# Side-chain replacements in a minibinder against PRTRC system protein C

Target, PRTRC system protein C from Tetragenococcus: MTKLKYGETTLPVGDNVTEEDGKASLARICPELSNATSEVTYEDGEKVIEFKVQSGTKGAGRIVARYNGEDLTLPEGTTAEDAKKSLSVVYPELANASIPEGELIDGDIIYNFKVQSGTKGIIA

Starting minibinder: PSPPRKVLLKYAARLLDYKKAGIDFDKSDFDEVRRDLEKVGSPREVKKAMAHFVFVYNSFKAQ

Co-folded model of the target and the binder:
């Protein structure tokens, strides 16, 4: 059994998991890991892959998908179309939403998704 | 990482193991993700975390 370690979080994985596969998988949740370094150590004969975030440069170029007051931060290179597709599974009202204009704020691109006006009947 | 993010990390690791074993996530696996998120998040936080996990899953399957 191999363990992936990031900060205080430790995740058991199979022995076939590589450093690059582990990093890519975790970076989809924690985008700061996209440029992390990794170190392999052994604890009681068990392989441990520890990821360390580079300080001072993270966050630039990331994508923030914003909807209904909630922000979802995704890795650099995520397209607004991919973000919309994922949000639409949970927020079906976004299936027909237009891709909003991206706003560049502190190196991040913010997409503020909105439902189309008048797509539902109004019931008083 | 926040408690909902720690749950997502757990299941991202499981996705990786399942791929190495030739197993895909099915509905019961997604239901398990939702249940674990409900233990640590409000309904709003669970919905957001589920959207994030769908992104992870779709990105993982596209590689």
């Amino acid at each position: 059994m191999t363990k992936l370690k990031y900060g205080e979080t430790t995740l058991p994985v199979g022995d076939n998991v590589t450093e690059e596969d582990g990093k890519a998988s975790l970076a989809r949740i924690c985008p700061e890991l996209s440029n992390a370094t990794s170190e392999v150590t052994y604890e009681d004969g068990e392989k441990v892959i520890e990821f360390k975030v580079q300080s001072g440069t993270k966050g630039a170029g990331r994508i923030v998908a914003r909807y209904n007051g909630e922000d979802l931060t995704l890795p650099e290179g995520t397209t607004a179309e991919d973000a919309k597709k994922s949000l639409s599974v949970v927020y079906p009202e976004l299936a027909n939403a237009s891709i909003p204009e991206g706003e560049l704020i502190d190196g991040d691109i913010i997409y503020n998704f909105k439902v189309q006006s008048g797509t539902k009947g109004i019931i008083a | 990482p926040s408690p909902p993010r720690k749950v997502l990390l757990k299941y991202a690791a499981r996705l990786l193991d399942y791929k190495k074993a030739g197993i895909d996530f099915d509905k019961s696996d997604f239901d398990e993700v939702r249940r674990d998120l409900e233990k640590v998040g409000s309904p709003r936080e669970v919905k957001k975390a589920m959207a994030h996990f769908v992104f992870v899953y779709n990105s993982f399957k596209a590689q």

All structures and binding effects here are computed estimates that only experiments could confirm.

## P1Q

P1Q outperformed the starting design in silico and became the parent. Like the proline, the glutamine in the binder's N-terminal loop lay against target Y6. Elsewhere, binder K48 picked up target L72, but the contacts offered no clear explanation for the gain.

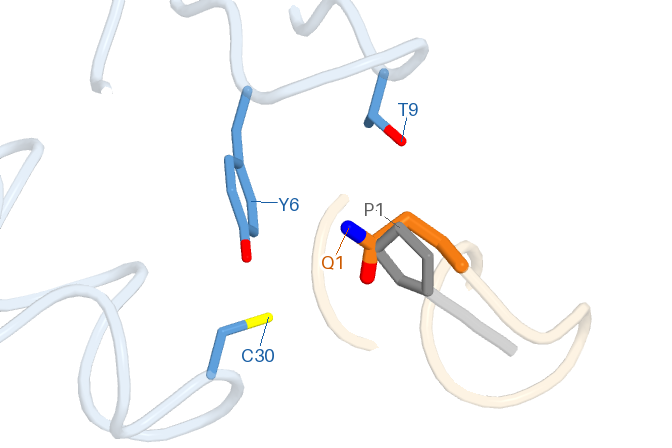
P1Q near target Y6, T9 and C30, with the old side chain gray, the new one orange and target residues blue. Each close-up shows one of several predicted models, with close polar atoms joined by dashes; a bond that most other predictions lack is treated as absent in the text.

## K6E + D17N + K48R

Predicted binding improved with K6E + D17N + K48R, and all three were carried forward. In helix 1, E6 hydrogen-bonded to target T9, which the lysine had only grazed. N17 kept the backbone hydrogen bond to target G14 and added one to P12. In helix 3, R48 preserved the salt bridge with target E70 but lost the bond to the D71 backbone. This candidate alone could not apportion the credit.

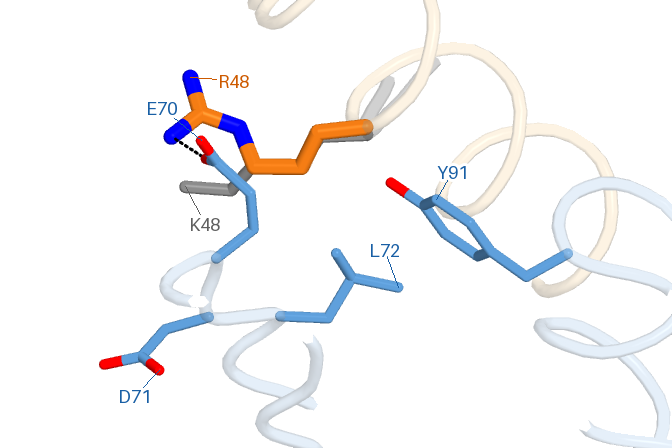
K48R beside target E70, D71, L72 and Y91.

## N17S

Computed binding went down with N17S. Serine still bonded to the backbone of target G14, but gave up the P12 bond and the contact with V13. Asparagine's longer amide probably spanned this stretch of backbone better.

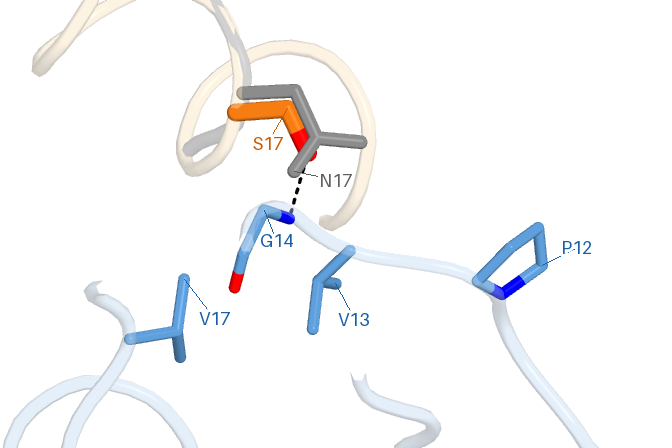
N17S beside target P12, V13, G14 and V17.

## L9V + K10W

The L9V + K10W candidate badly underperformed the parent in silico, and no reliable complex was modelled. Binder L9 had nestled among target L11, L26, I29 and C30, while K10 lay at the margin. Shortening the leucine, adding a bulky indole beside it, or both could have disrupted the fit.

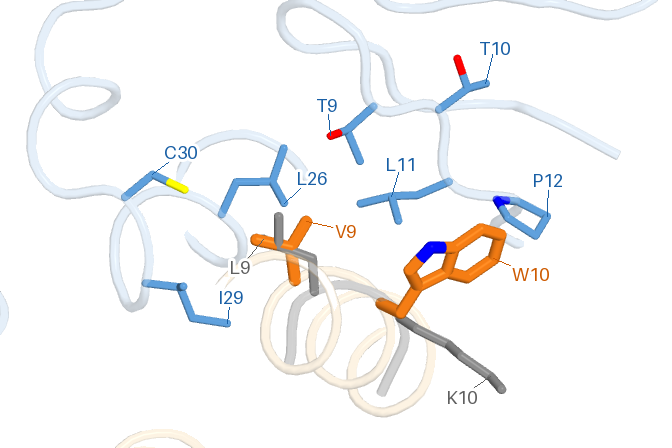
L9V + K10W with target T9, L11, L26, I29 and C30.

## L9A + K10R + R48M

L9A + K10R + R48M reduced predicted binding. Of the leucine's partners, alanine retained only target L11, which R10 also touched. M48 reached target L87 but could not form the E70 salt bridge, and binder E6 lost its bond to target T9. The added contacts apparently did not repay these losses.

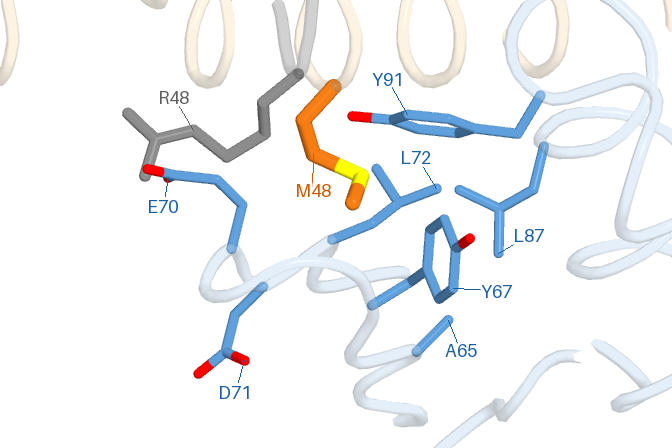
R48M among target E70, D71, L72 and L87.

## E6K

Reverting one position with E6K was predicted to destabilize the complex. Lysine scarcely reached target T9, whereas glutamate had rested against it and formed a hydrogen bond. This isolated a benefit of E6, plausibly because a carboxylate readily accepts a bond from a threonine hydroxyl.

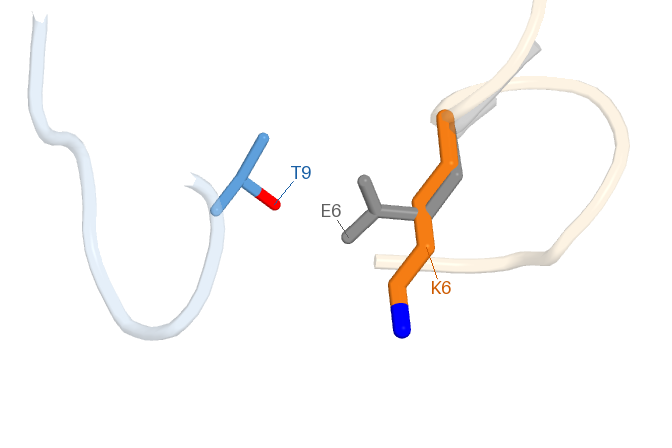
E6K next to target T9.

## K47V + R48L + N58T

K47V + R48L + N58T, all in helix 3, was inferior by the score. Valine kept the lysine's contacts with target V90 and Y91. Leucine stayed near target E70 without a salt bridge, and threonine dropped the asparagine's hydrogen bond to target S86. Binder K20 also lost its salt bridge with target D21, so the cost may have been spread across several polar pairings.

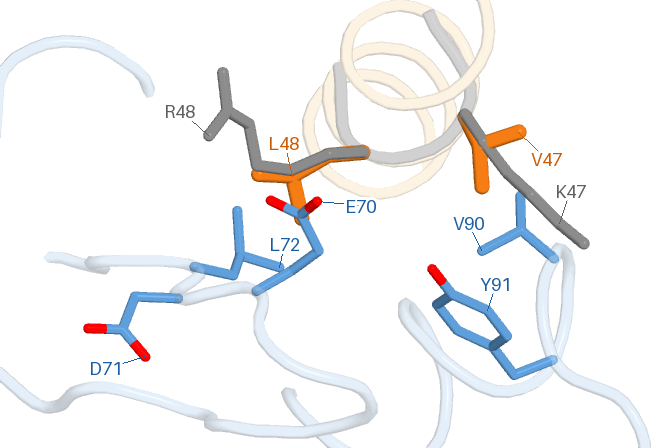
R48L and K47V beside target E70, L72, V90 and Y91.

## Q1E + K20R + F55W

Computed binding fell sharply with Q1E + K20R + F55W. E1 no longer held target Y6, and R20 kept the salt bridge with target D21 but lost V17. W55 retained the phenylalanine's neighbors, target R28, L74, P75 and T78, and added D82 and a backbone hydrogen bond to S86. The contacts did not single out a cause for so large a fall.

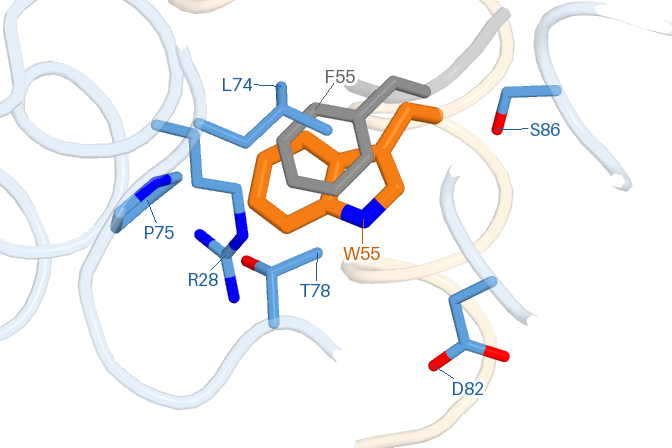
F55W among target R28, L74, P75, T78, D82 and S86.

## F60Y

F60Y left predicted binding essentially unchanged and was not kept. Near the end of helix 3, tyrosine hydrogen-bonded to target R28, which phenylalanine had only brushed. A neutral bond at the interface edge may gain little over bonding to water.

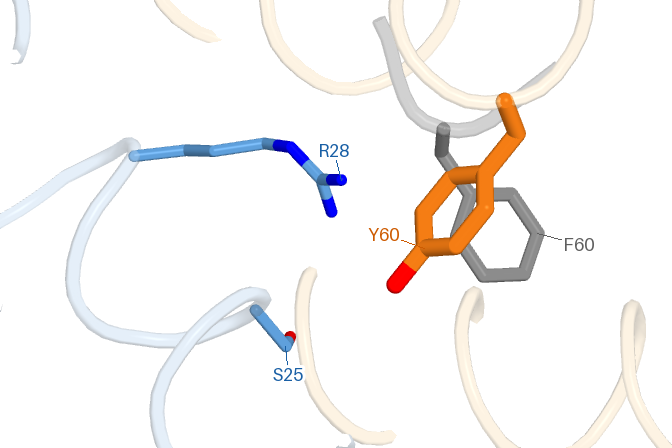
F60Y near target S25 and R28.

## N17F

N17F underperformed in silico. The ring touched target M1, V13 and G14 but could not replace the amide's hydrogen bonds to the target backbone, and neighboring binder residues shed contacts. Together with the serine result, this suggested that the site rewarded well-placed hydrogen bonds over bulk.

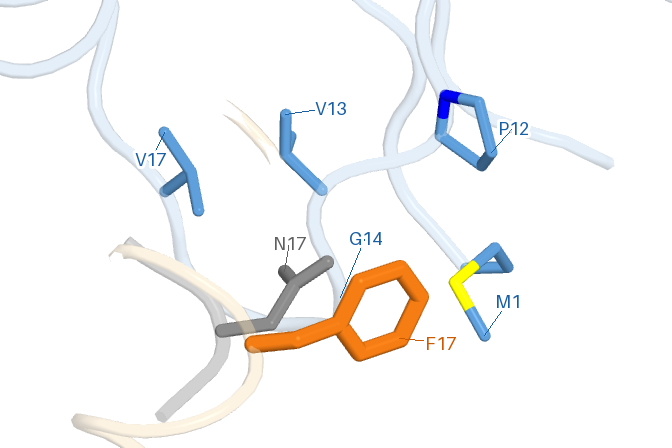
N17F beside target M1, P12, V13 and G14.

## R5V + N17D + K47I

Predicted binding was greatly reduced by R5V + N17D + K47I, which yielded no dependable pose. Binder R5 had lain along target I29 and C30 and formed a salt bridge with E32, a pairing impossible for valine. Aspartate lacked the N17 amide donor, though the starting design had accommodated it, and isoleucine changed the side chain facing target V90 and Y91. Their separate effects remained unresolved.

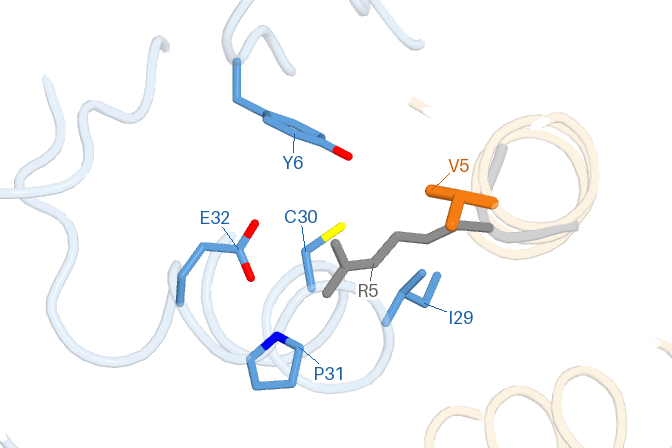
R5V near target I29, C30 and E32.

## L8M + F60E

L8M + F60E was predicted to stabilize the complex and became the new parent. Methionine preserved the leucine's contact with target I29, while glutamate turned a glancing contact with target R28 into a salt bridge. Charge pairing was the likelier source of the gain, although neither replacement was tested alone.

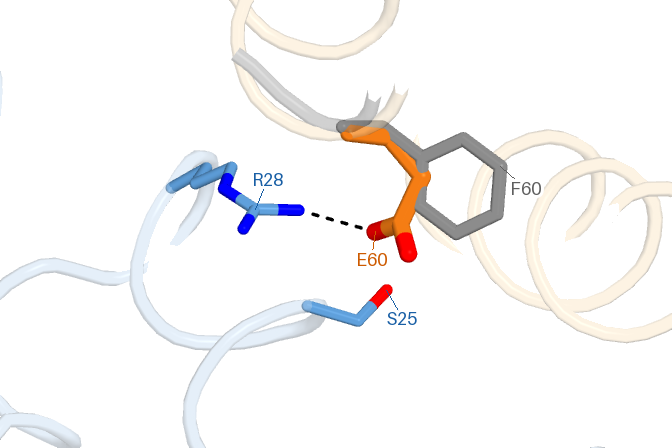
F60E near target S25 and R28.

## K10Q + R48K

K10Q + R48K tied with the parent by the score and was set aside. Glutamine settled against target L11. Lysine maintained the salt bridge with target E70 and regained the D71 backbone bond, suggesting that either positive side chain could serve at binder position 48.

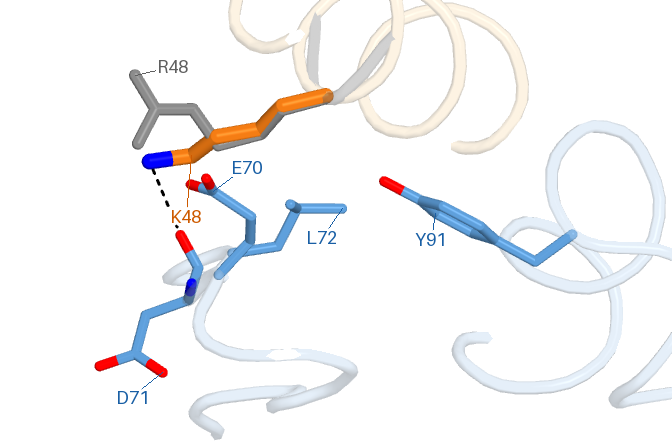
R48K beside target E70, D71, L72 and Y91.

## E6P + L9H

E6P + L9H was far inferior by the score, and its placement on the target was uncertain. Proline could not reproduce the glutamate's bond to target T9 and may have distorted helix 1. Histidine brought a polar ring to the largely nonpolar site that leucine had filled. Either could have been responsible.

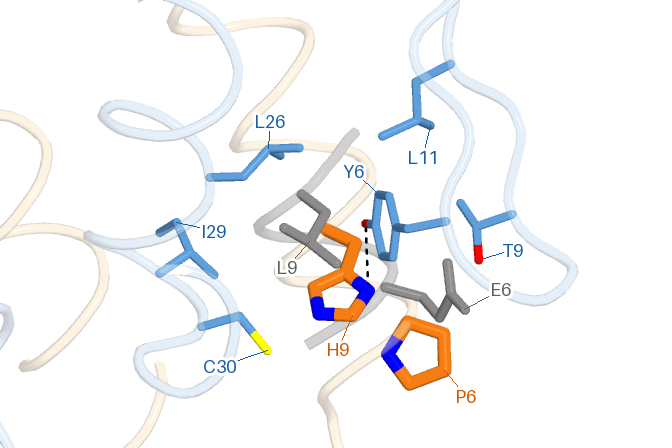
L9H and E6P with target T9, L11, L26, I29 and C30.

## A12Y

Computed binding dropped steeply with A12Y, leaving no credible pose. The alanine in helix 1 had made only faint contact with target S25 and I29. Its smallness probably let the helix approach closely, with no room for a tyrosine ring.

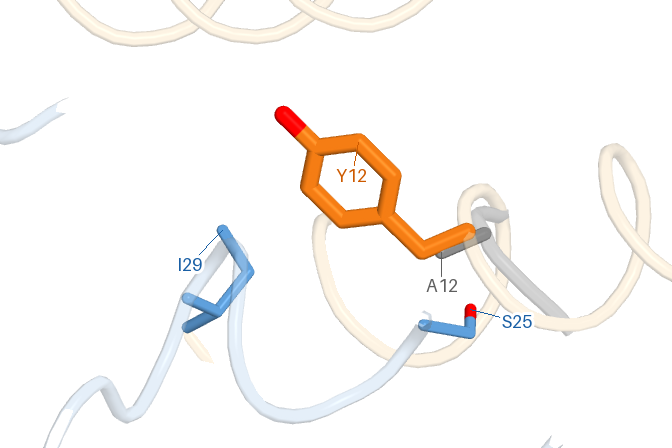
A12Y facing target S25 and I29.

## F55V

F55V was predicted to destabilize the complex severely. Valine kept target L74 and P75 and touched S86, but lost R28 and T78, while binder H52 lost target L74. The phenyl ring had apparently filled a space that valine was too short to span.

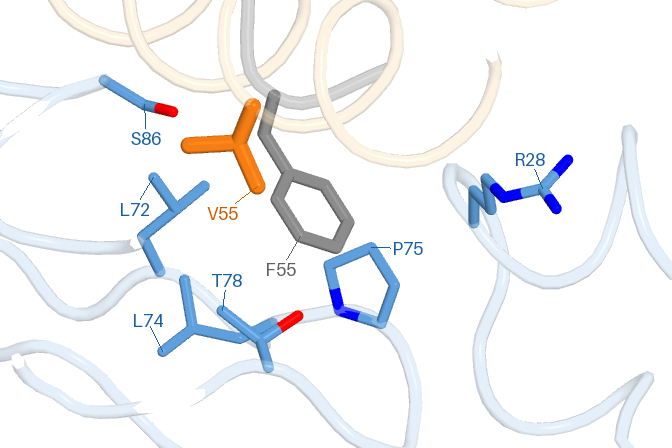
F55V among target R28, L74, P75, T78 and S86.

## R44F + E60M

With R44F + E60M, predicted binding was much reduced. F44 forfeited the arginine's salt bridge with target E70 and hydrogen bond to the N68 backbone. M60 gave up the salt bridge with target R28. Both nonpolar side chains made little contact, consistent with a preference for complementary charges at these ends of the helix 3 contact surface.

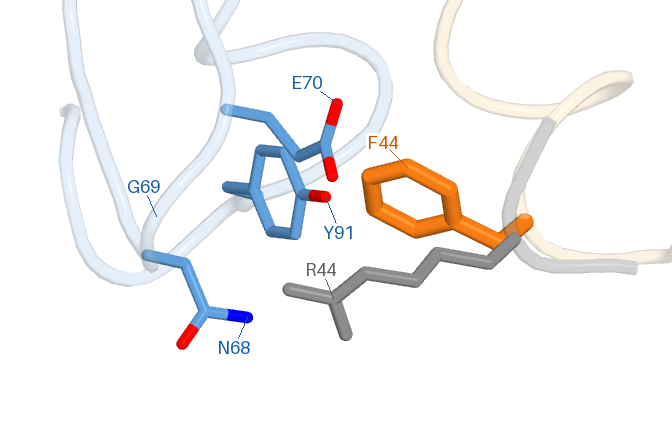
R44F near target N68, G69, E70 and Y91.

## The final design and the target's preferences

The best design carried P1Q + K6E + L8M + D17N + K48R + F60E and far outperformed the start in silico, with a confidently modelled interface.

Final minibinder: QSPPREVMLKYAARLLNYKKAGIDFDKSDFDEVRRDLEKVGSPREVKRAMAHFVFVYNSEKAQ

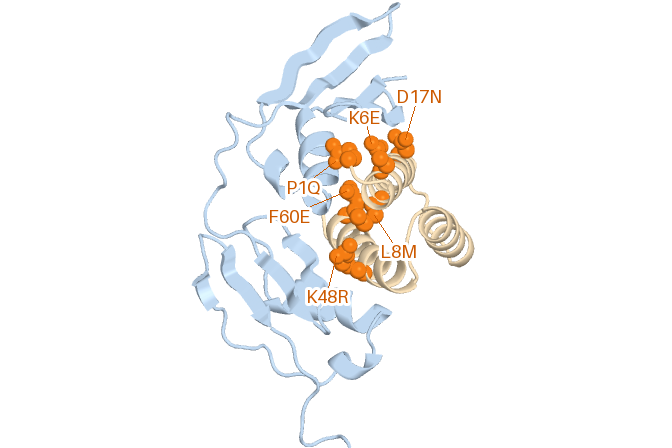
The final complex, with the target pale blue, the binder pale orange and side chains that differ from the start as orange spheres.

The predictions favored a closely fitted nonpolar center: binder F55 against target R28, L74, P75 and T78, a small residue at binder position 12, and probably L9 against target L11, L26, I29 and C30, although L9 was never replaced alone.

Around this center they favored matched polar groups. Single replacements supported binder E6 for target T9 and binder N17 for the target backbone at P12 and G14. Combined replacements pointed to positive side chains at binder positions 44 and 48 for target E70, at position 5 for target E32, and a negative one at position 60 for target R28. Glutamine was preferred to proline at binder position 1, for unclear reasons.

The changes to avoid, by these predictions, were crowding position 12, shrinking position 55 or 9, and trading salt bridges or backbone hydrogen bonds for nonpolar contact.